Target, a virion structural protein (possibly a single domain of it): MSSLKTTIRAGIGYESKKSLDQRDVVDTVTASPDILLGSGTGTGKADIAFCDTRTLAASSSENLDLAGGITDAFGATVNFVKVKAIEIENPAASLSNLTIGASGANAFVGPFADASDGIVLKPGEKVILVSPAGWPVTPATADILKVANSAGGSVDYKIKIVGASA

Starting design, an 81-residue minibinder: QAREREERAEFIASLIELARQLRKIMKKREEKGKTNPVKVIMVYRRAPGSTIQPFPAMFSTLEEIDEVLRELEEARRELEQ

Co-folded model of the target and the binder:
């Protein structure tokens, strides 16, 4: 069966090449993973992932239930006990702003300070929020991550969540 | 060109807005005594054909995001001259 290895890259890599008469000189800097999560449930480890492109019509929203309301790429129901990384992207081609969080009732507060906090992502913006110790998810009472679209048009937003089953 | 300058100025303003949102949340977390680290990575990706380069910014503390904000504000002022 598969195991989960998580790499979160935050570095800048580049390659610079100069051709000379007798040889090429290449200056290569490869971004190292900034944060690695091993396989498992303890601090610095993860064993569940969710990755999806999701569509929201203009002026609509959805509640992602992190404790059993979403399915992974294998078709299995995902039950986060802890969330360790969240990546959310509003693609550059979008005509709308996307709001993440401000979840209200039954909020997964996690990286936020309270249930009313949200982050607005304009087209082309992405945020990655990371805690290797993890943020707790409590089924039914603290498990909702809300994603809301503004009035500009339909958005196909991208989301990745990595975390632990225990 | 003036058009390129305007596009770059709008891009920088957008990043400042996002960074300020993240700063506000981080400050509220500190005031509530939430001490678990949050590493925040802010990335802007362009539509195809844009001349504006991607701008990743990374921070874990209010000091680091304040430094990012100072740099962005300076860059914005330079474009407005």

The site combined an exposed strand of the target, roughly Gly124 to Val130, with a neighbouring surface running from Gly110 to Lys122. The binder's first strand paired with that target strand, while its first helix lay across the adjacent hydrophobic side chains and acidic loop. All structures here were computed, and the binding outcomes were inferred from those models rather than measured. Each variant was compared with the template, meaning the best design up to that point.

The first variant had asparagine in place of Glu17 and methionine in place of Ile41. Helix residue Glu17 had formed a salt bridge with the target's Lys122, and strand residue Ile41 had rested against its Ala10 and Ile128, sharing a backbone hydrogen bond with the latter. The predicted interaction was essentially unaffected. The pose shifted, with Asn17 only grazing the target's Lys122 and Met41 its Lys126. The contacts did not explain why those losses cost so little.

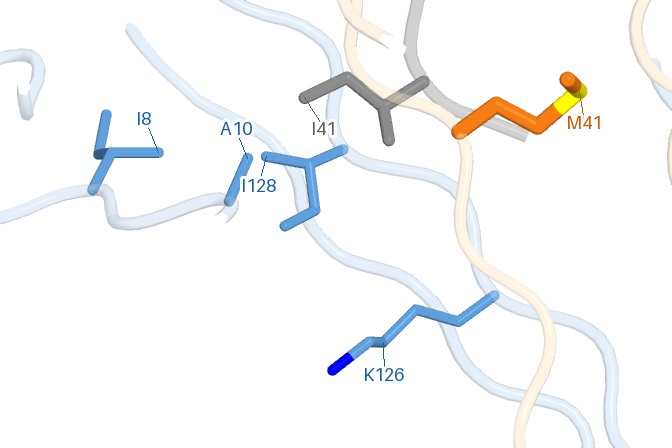
Methionine in place of Ile41 near the target's Ala10, Lys126 and Ile128, with the old side chain gray, the new one orange and target residues blue. These views use one predicted model apiece and draw its polar contacts as dashes; the text counts only contacts that most of the models share.

Next came histidine in place of both Leu18 and Ile25 on the first helix. Leu18 had covered the target's Leu121, and Ile25 its Phe112, Asp117 and Ile119. This variant was expected to bind far more weakly than the template. No reliable pose emerged, probably because polar rings suited this largely hydrophobic patch poorly, although either change could have been responsible.

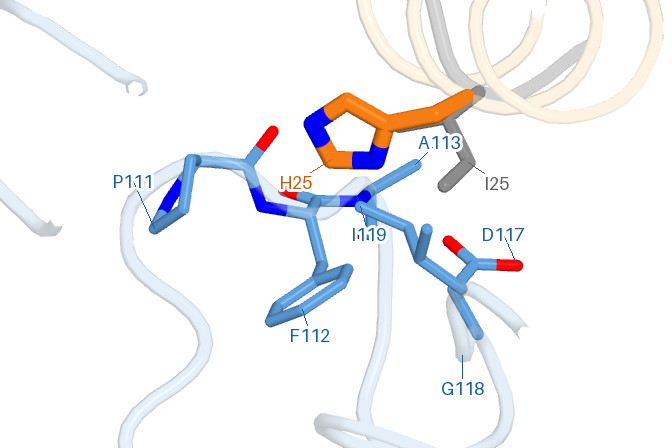
Histidine in place of Ile25, laid onto the template's pose beside the target's Phe112, Asp117 and Ile119.

Histidine in place of Tyr44 altered a strand residue that had just brushed the target's Gly124 and Glu125. Predicted affinity was similar to the template's. His44 sat more closely against both, but the extra contact apparently added little.

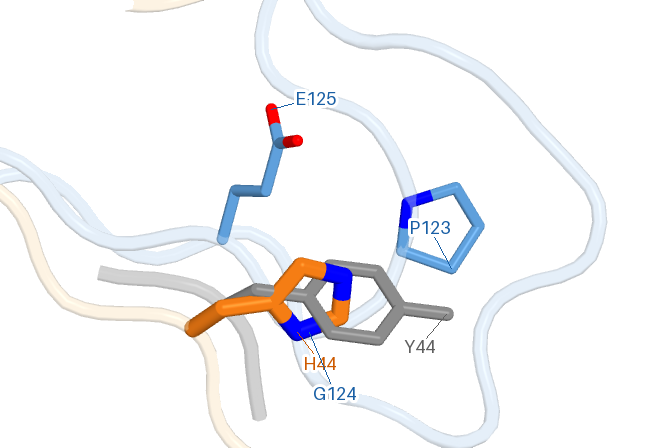
Histidine in place of Tyr44, beside the target's Gly124 and Glu125.

Another variant carried asparagine in place of Leu15, a helix residue skimming the target's Glu125, and phenylalanine in place of Tyr44. With these swapped in, the modelled binder behaved much like the template. Asn15 lost touch with the target and Phe44 only grazed its Gly124, suggesting that neither the leucine nor the tyrosine hydroxyl mattered much.

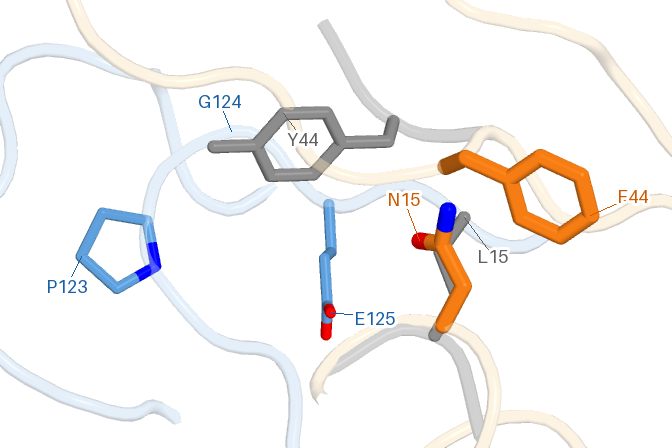
Phenylalanine in place of Tyr44 and asparagine in place of Leu15, near the target's Gly124 and Glu125.

Phenylalanine in place of Leu22 came with arginine in place of Lys39. From the helix, Leu22 had contacted the target's Ile119 and Val127, while strand residue Lys39 had leaned on its Ile35 and hydrogen-bonded to Val130 through the backbone. The computed interaction hardly changed. Phe22 additionally reached the target's Leu129, but the binder's Ile25 lost Ile119, and Arg39 kept only the backbone bond. Gains and losses may have cancelled.

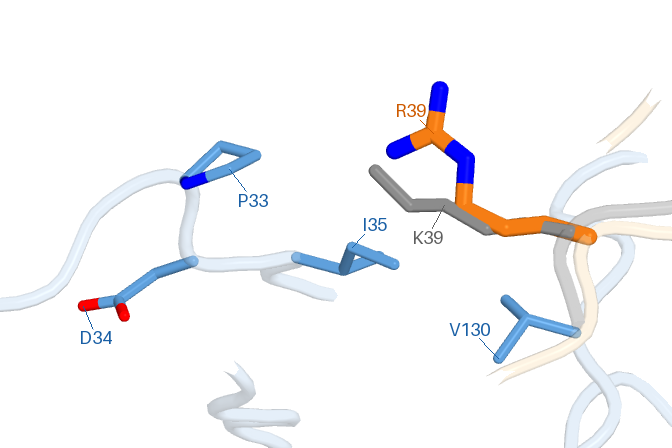
Arginine in place of Lys39, near the target's Ile35 and Val130.

Asparagine in place of Ser14 was combined with leucine in place of both Arg46 and Ala47. Ser14, on the helix, had hydrogen-bonded to the target's Glu125, and the two loop residues had lightly touched its Ala92. Binding was expected to be on par with the template. Asn14 bonded to the target's Lys122 instead, plausibly an even trade, and neither leucine found substantial contact.

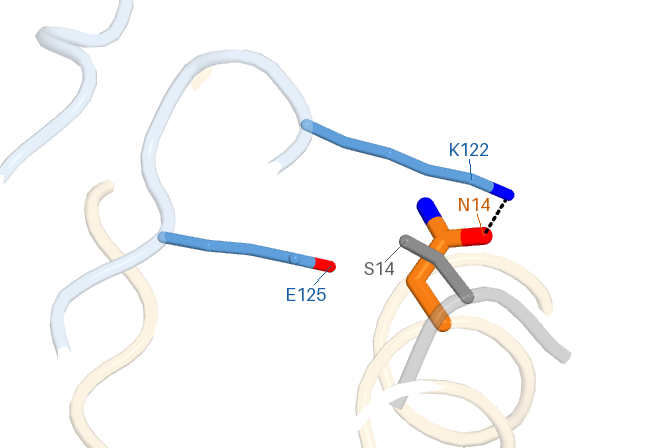
Asparagine in place of Ser14, with the target's Lys122 and Glu125.

The next variant had aspartate in place of Arg29 and alanine in place of Pro37. Arg29 had reached from the helix along the target's Pro111 to Ala113, hydrogen-bonding to the backbone of Gly110 and Phe112, while loop residue Pro37 had grazed its Val130 and Ser131. Predicted affinity was lower. Asp29 retained only the target's Ala113, and the binder's Lys32 and Lys34 lost their packing against that loop. A short acid cannot donate hydrogen bonds to backbone carbonyls, which made it the likelier cause.

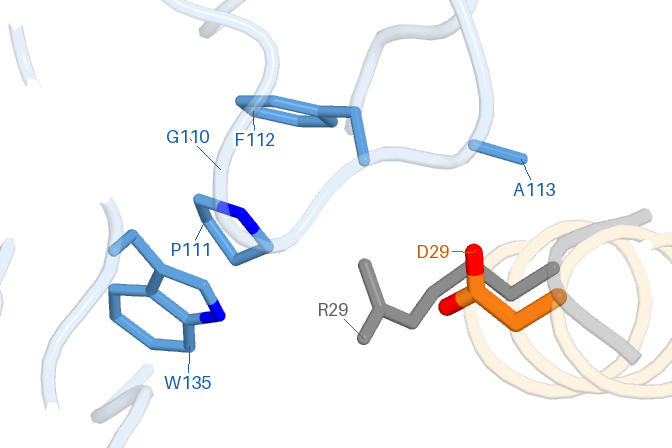
Aspartate in place of Arg29, facing the target's Gly110 to Ala113.

Tyrosine in place of Arg29 was then joined by alanine in place of Val38 and phenylalanine in place of Lys39. Besides the Arg29 and Lys39 contacts already described, this involved loop residue Val38, which had rested on the target's Trp135. With these swapped in, the design was predicted to be a weaker binder. Tyr29 met the target's Pro111 and bonded to its Trp135, but the backbone bonds to that loop vanished. Ala38 lost the tryptophan and Phe39 lost the pairing with Val130, so the damage may have been shared.

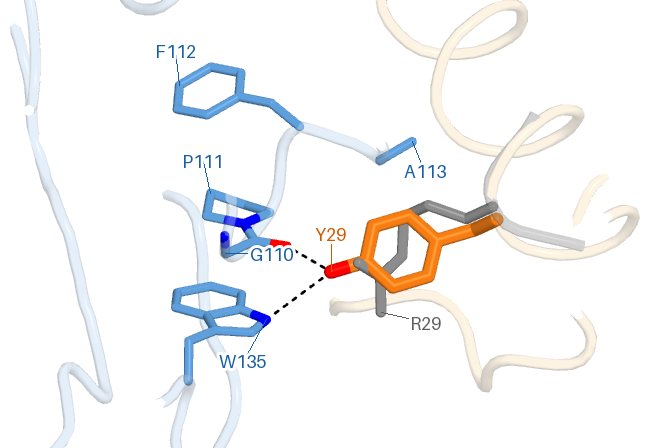
Tyrosine in place of Arg29, near the target's Pro111, Phe112 and Trp135.

Asparagine in place of Leu15 returned, with tyrosine in place of Leu18 and aspartate in place of Val43. Leu15 had skimmed the target's Glu125 and Leu18 had covered its Leu121, while strand residue Val43 had met Lys126 through side chain and backbone. The modelled interaction suffered. Yet Tyr18 added a hydrogen bond to the backbone of the target's Lys126, and Asp43 a salt bridge to its side chain. The binder's Leu22 lost the target's Val127, so the ring may have crowded that patch, and aspartate is also a poor strand former.

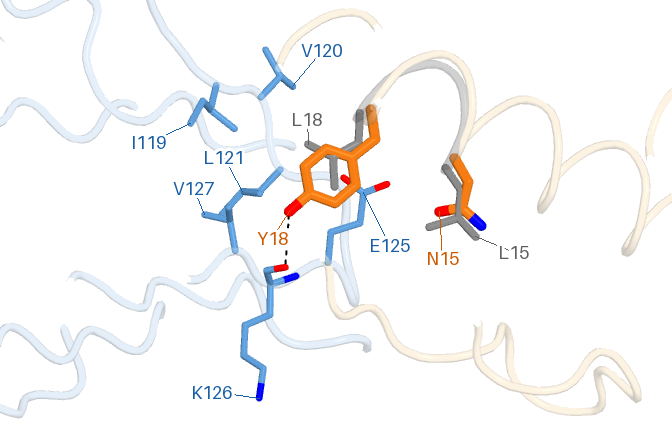
Tyrosine in place of Leu18 and asparagine in place of Leu15, near the target's Leu121, Glu125 and Lys126.

Proline in place of Lys28 was paired with glutamine in place of Ala47. Helix residue Lys28 had lain against the target's Ala113 and formed salt bridges with its Asp114 and Asp117, whereas Ala47 had only skimmed Ala92. Far weaker binding than the template's was expected. The model settled on no trustworthy pose. Proline was the likely reason, since it removed the charge and would disrupt the helix, while other changes at 47 had been tolerated.

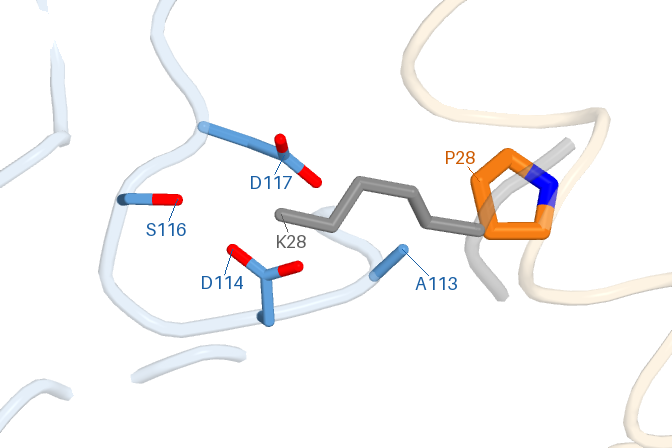
Proline in place of Lys28, laid beside the target's Ala113, Asp114 and Asp117.

Proline in place of both Glu17 and Val43 came with glutamate in place of Ala47. The old residues had contacted the target's Lys122, Lys126 and, faintly, Ala92, respectively. Computed affinity was lower than the template's. Pro43, lacking an amide hydrogen, lost the backbone bond to the target's Lys126. Pro17 lost the salt bridge, and nearby Ser14 let go of the target's Glu125. Both strand and helix were probably disturbed.

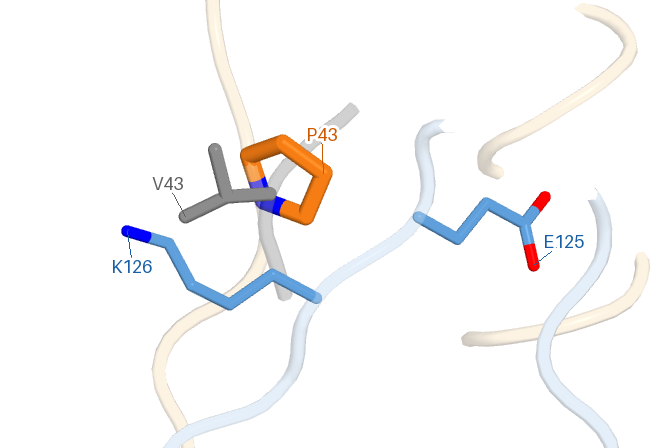
Proline in place of Val43, beside the target's Glu125 and Lys126.

Phenylalanine in place of Leu18 and lysine in place of Arg29 altered the helix where it met the target's Leu121 and its Gly110 to Ala113 loop. With this pair swapped in, the design came out a weaker binder in the model. Lys29 kept the packing but bonded to the backbone of the target's Gly110 and Pro111, losing the bond to Phe112. Phe18 added the target's Glu125, while the binder's Leu22 again lost Val127. Either a crowding ring or the loss of arginine's broad hydrogen-bonding group could have accounted for it.

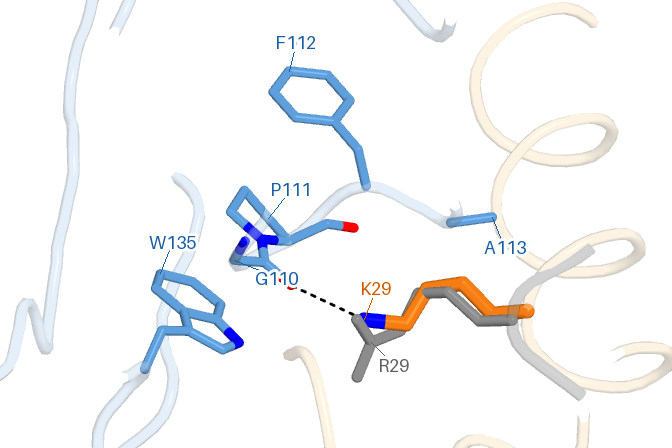
Lysine in place of Arg29, with the target's Gly110, Pro111 and Phe112.

Leucine in place of Val38, which had touched the target's Trp135, came with leucine in place of Ala75, away from the interface on the second helix. The predicted interaction was about the same. Leu38 reached the target's Leu129 as well as Trp135, apparently too small a gain to register, and Leu75 stayed clear of the target.

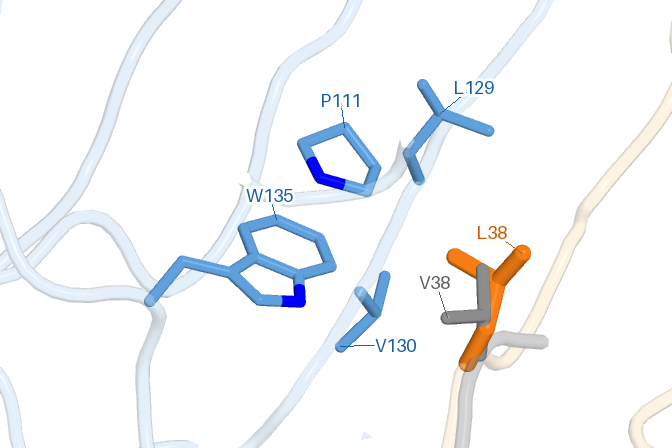
Leucine in place of Val38, near the target's Leu129 and Trp135.

Tyrosine in place of Arg45 came with arginine in place of Ala47 and leucine in place of Phe55. Arg45 had ended the strand with a backbone bond to the target's Gly124, Ala47 had grazed its Ala92, and Phe55 had made no lasting contact. Binding was expected to match the template's. Tyr45 lost the backbone bond and the others gained nothing, suggesting that this end of the pairing was forgiving.

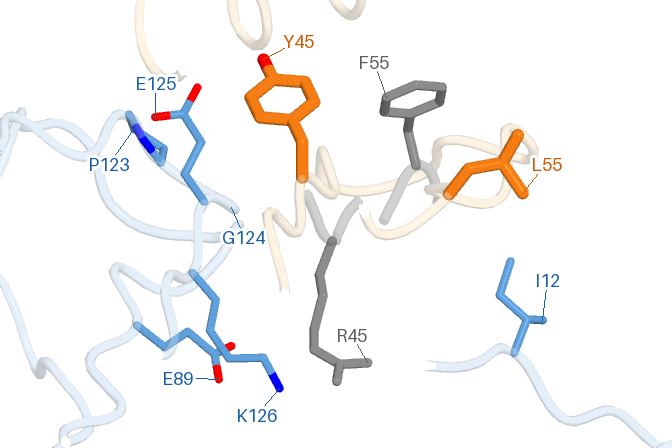
Tyrosine in place of Arg45 and leucine in place of Phe55, with the target's Glu89, Gly124 and Lys126.

Threonine in place of Pro56 altered a second-strand residue that had lightly touched the target's Ile12. Predicted affinity was higher, and this variant became the template. Thr56 settled against the target's Ala10. Threonine favors strands and restores the amide hydrogen that proline lacks, so it may also have steadied the binder's sheet.

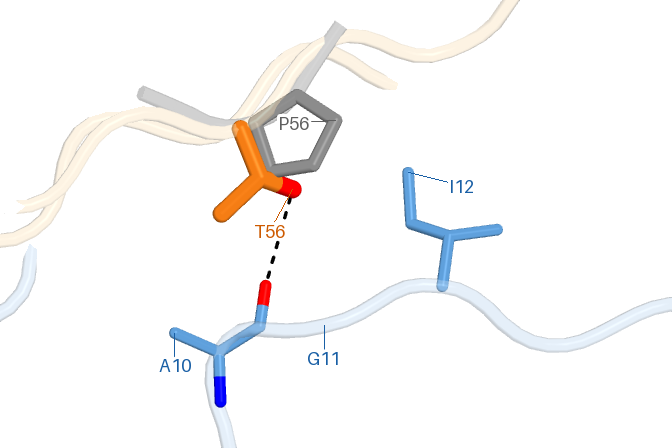
Threonine in place of Pro56, near the target's Ala10, Gly11 and Ile12.

On that template came arginine in place of Lys24, isoleucine in place of Asn36 and leucine in place of Val38. Lys24 had stayed clear of the target, loop residue Asn36 had brushed its Ser131, Ala133 and Gly134, and Val38 by then contacted its Pro111, Leu129 and Trp135. With these swapped in, the design was modelled as a stronger binder, and all three were kept. Ile36 lay against the target's Gly134 and Trp135, Leu38 kept the valine's partners, and Arg24 made no contact. Added hydrophobic cover for the tryptophan was a plausible reason, though Ile36 was never tested alone. The binder's Leu22 lost the target's Val127 here too, so that loss need not have explained the earlier setbacks.

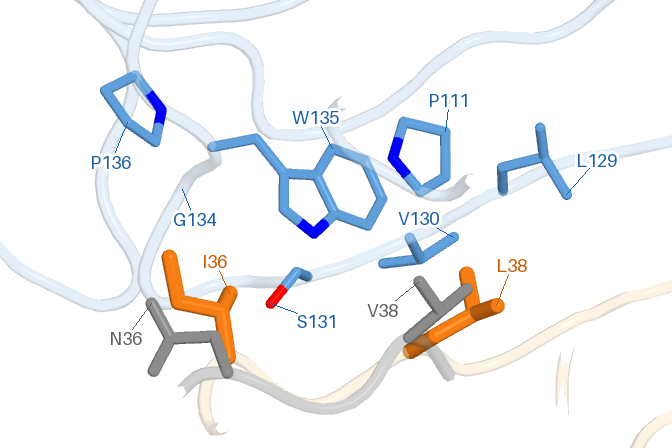
Leucine in place of Val38 and isoleucine in place of Asn36, around the target's Leu129, Gly134 and Trp135.

Proline in place of Lys34 was combined with leucine in place of Ala57. Loop residue Lys34 had rested on the target's Ala113, and second-strand Ala57 had grazed its Thr28. The computed interaction suffered. Neither new residue held contact, the binder's Lys32 lost its salt bridge to the target's Asp114, and Leu38 slipped off its Pro111. Proline may have reshaped the loop between those binder residues.

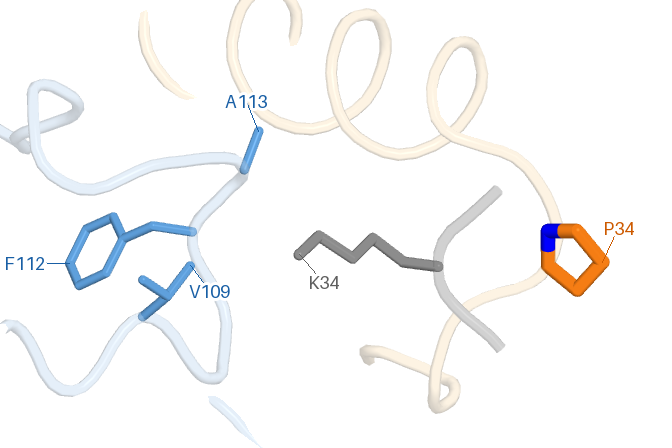
Proline in place of Lys34, near the target's Phe112 and Ala113.

Proline in place of Arg46, which had skimmed the target's Ala92, came with arginine in place of Glu73, a second-helix residue away from the target. Stronger binding than the template's was expected, and both changes were kept. Neither gained a contact itself, but the binder's Arg45 now met the target's Glu89, and Leu22 regained its Val127. Proline might have stiffened the loop and positioned Arg45, though the two changes were not separated.

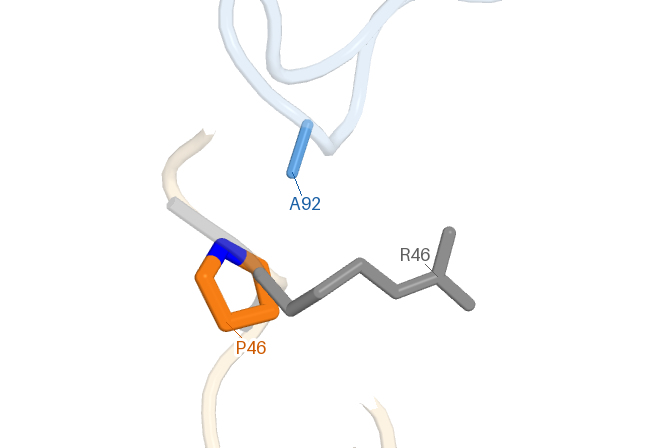
Proline in place of Arg46, beside the target's Ala92.

That variant was the best overall, predicted to bind far better than the start and with a confidently modelled interface. It carried Arg24, Ile36, Leu38, Pro46, Thr56 and Arg73.

Final design: QAREREERAEFIASLIELARQLRRIMKKREEKGKTIPLKVIMVYRPAPGSTIQPFTAMFSTLEEIDEVLRELREARRELEQ

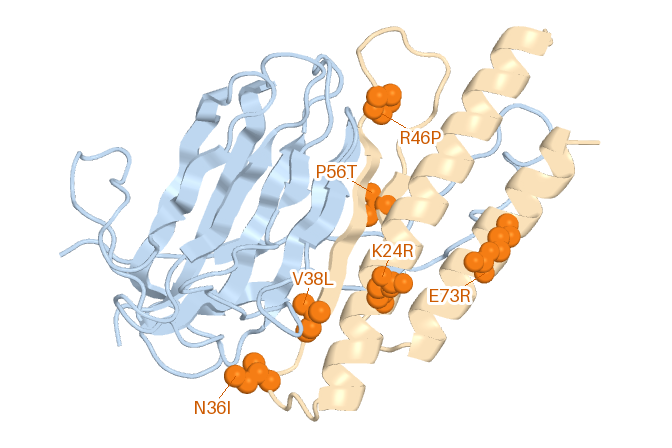
The final complex, with the target pale blue, the binder pale orange and side chains differing from the start as orange spheres.

Taken together, the predictions favored a binder strand paired with the target's Gly124 to Val130 through positions 39, 41, 43 and 45, backed by a second strand with threonine rather than proline at 56. On the helix, they favored aliphatic residues at 18 and 25 and leucine or phenylalanine at 22, covering the target's Phe112, Ile119, Leu121 and Val127. The target's Gly110 to Asp117 loop was best served by arginine at 29 for its backbone and lysines at 28 and 32 for its aspartates. Hydrophobic residues at 36 and 38 suited the target's Trp135, while binder positions 14, 15, 44 and 47 appeared permissive.

The models argued against histidines in the hydrophobic patch, aromatic rings at 18, replacing Arg29, and proline in the contact helix, in the paired strand or at 34, although all of these were tested alongside other changes. Proline at 46, just past the strand, was part of the design with the best predicted binding.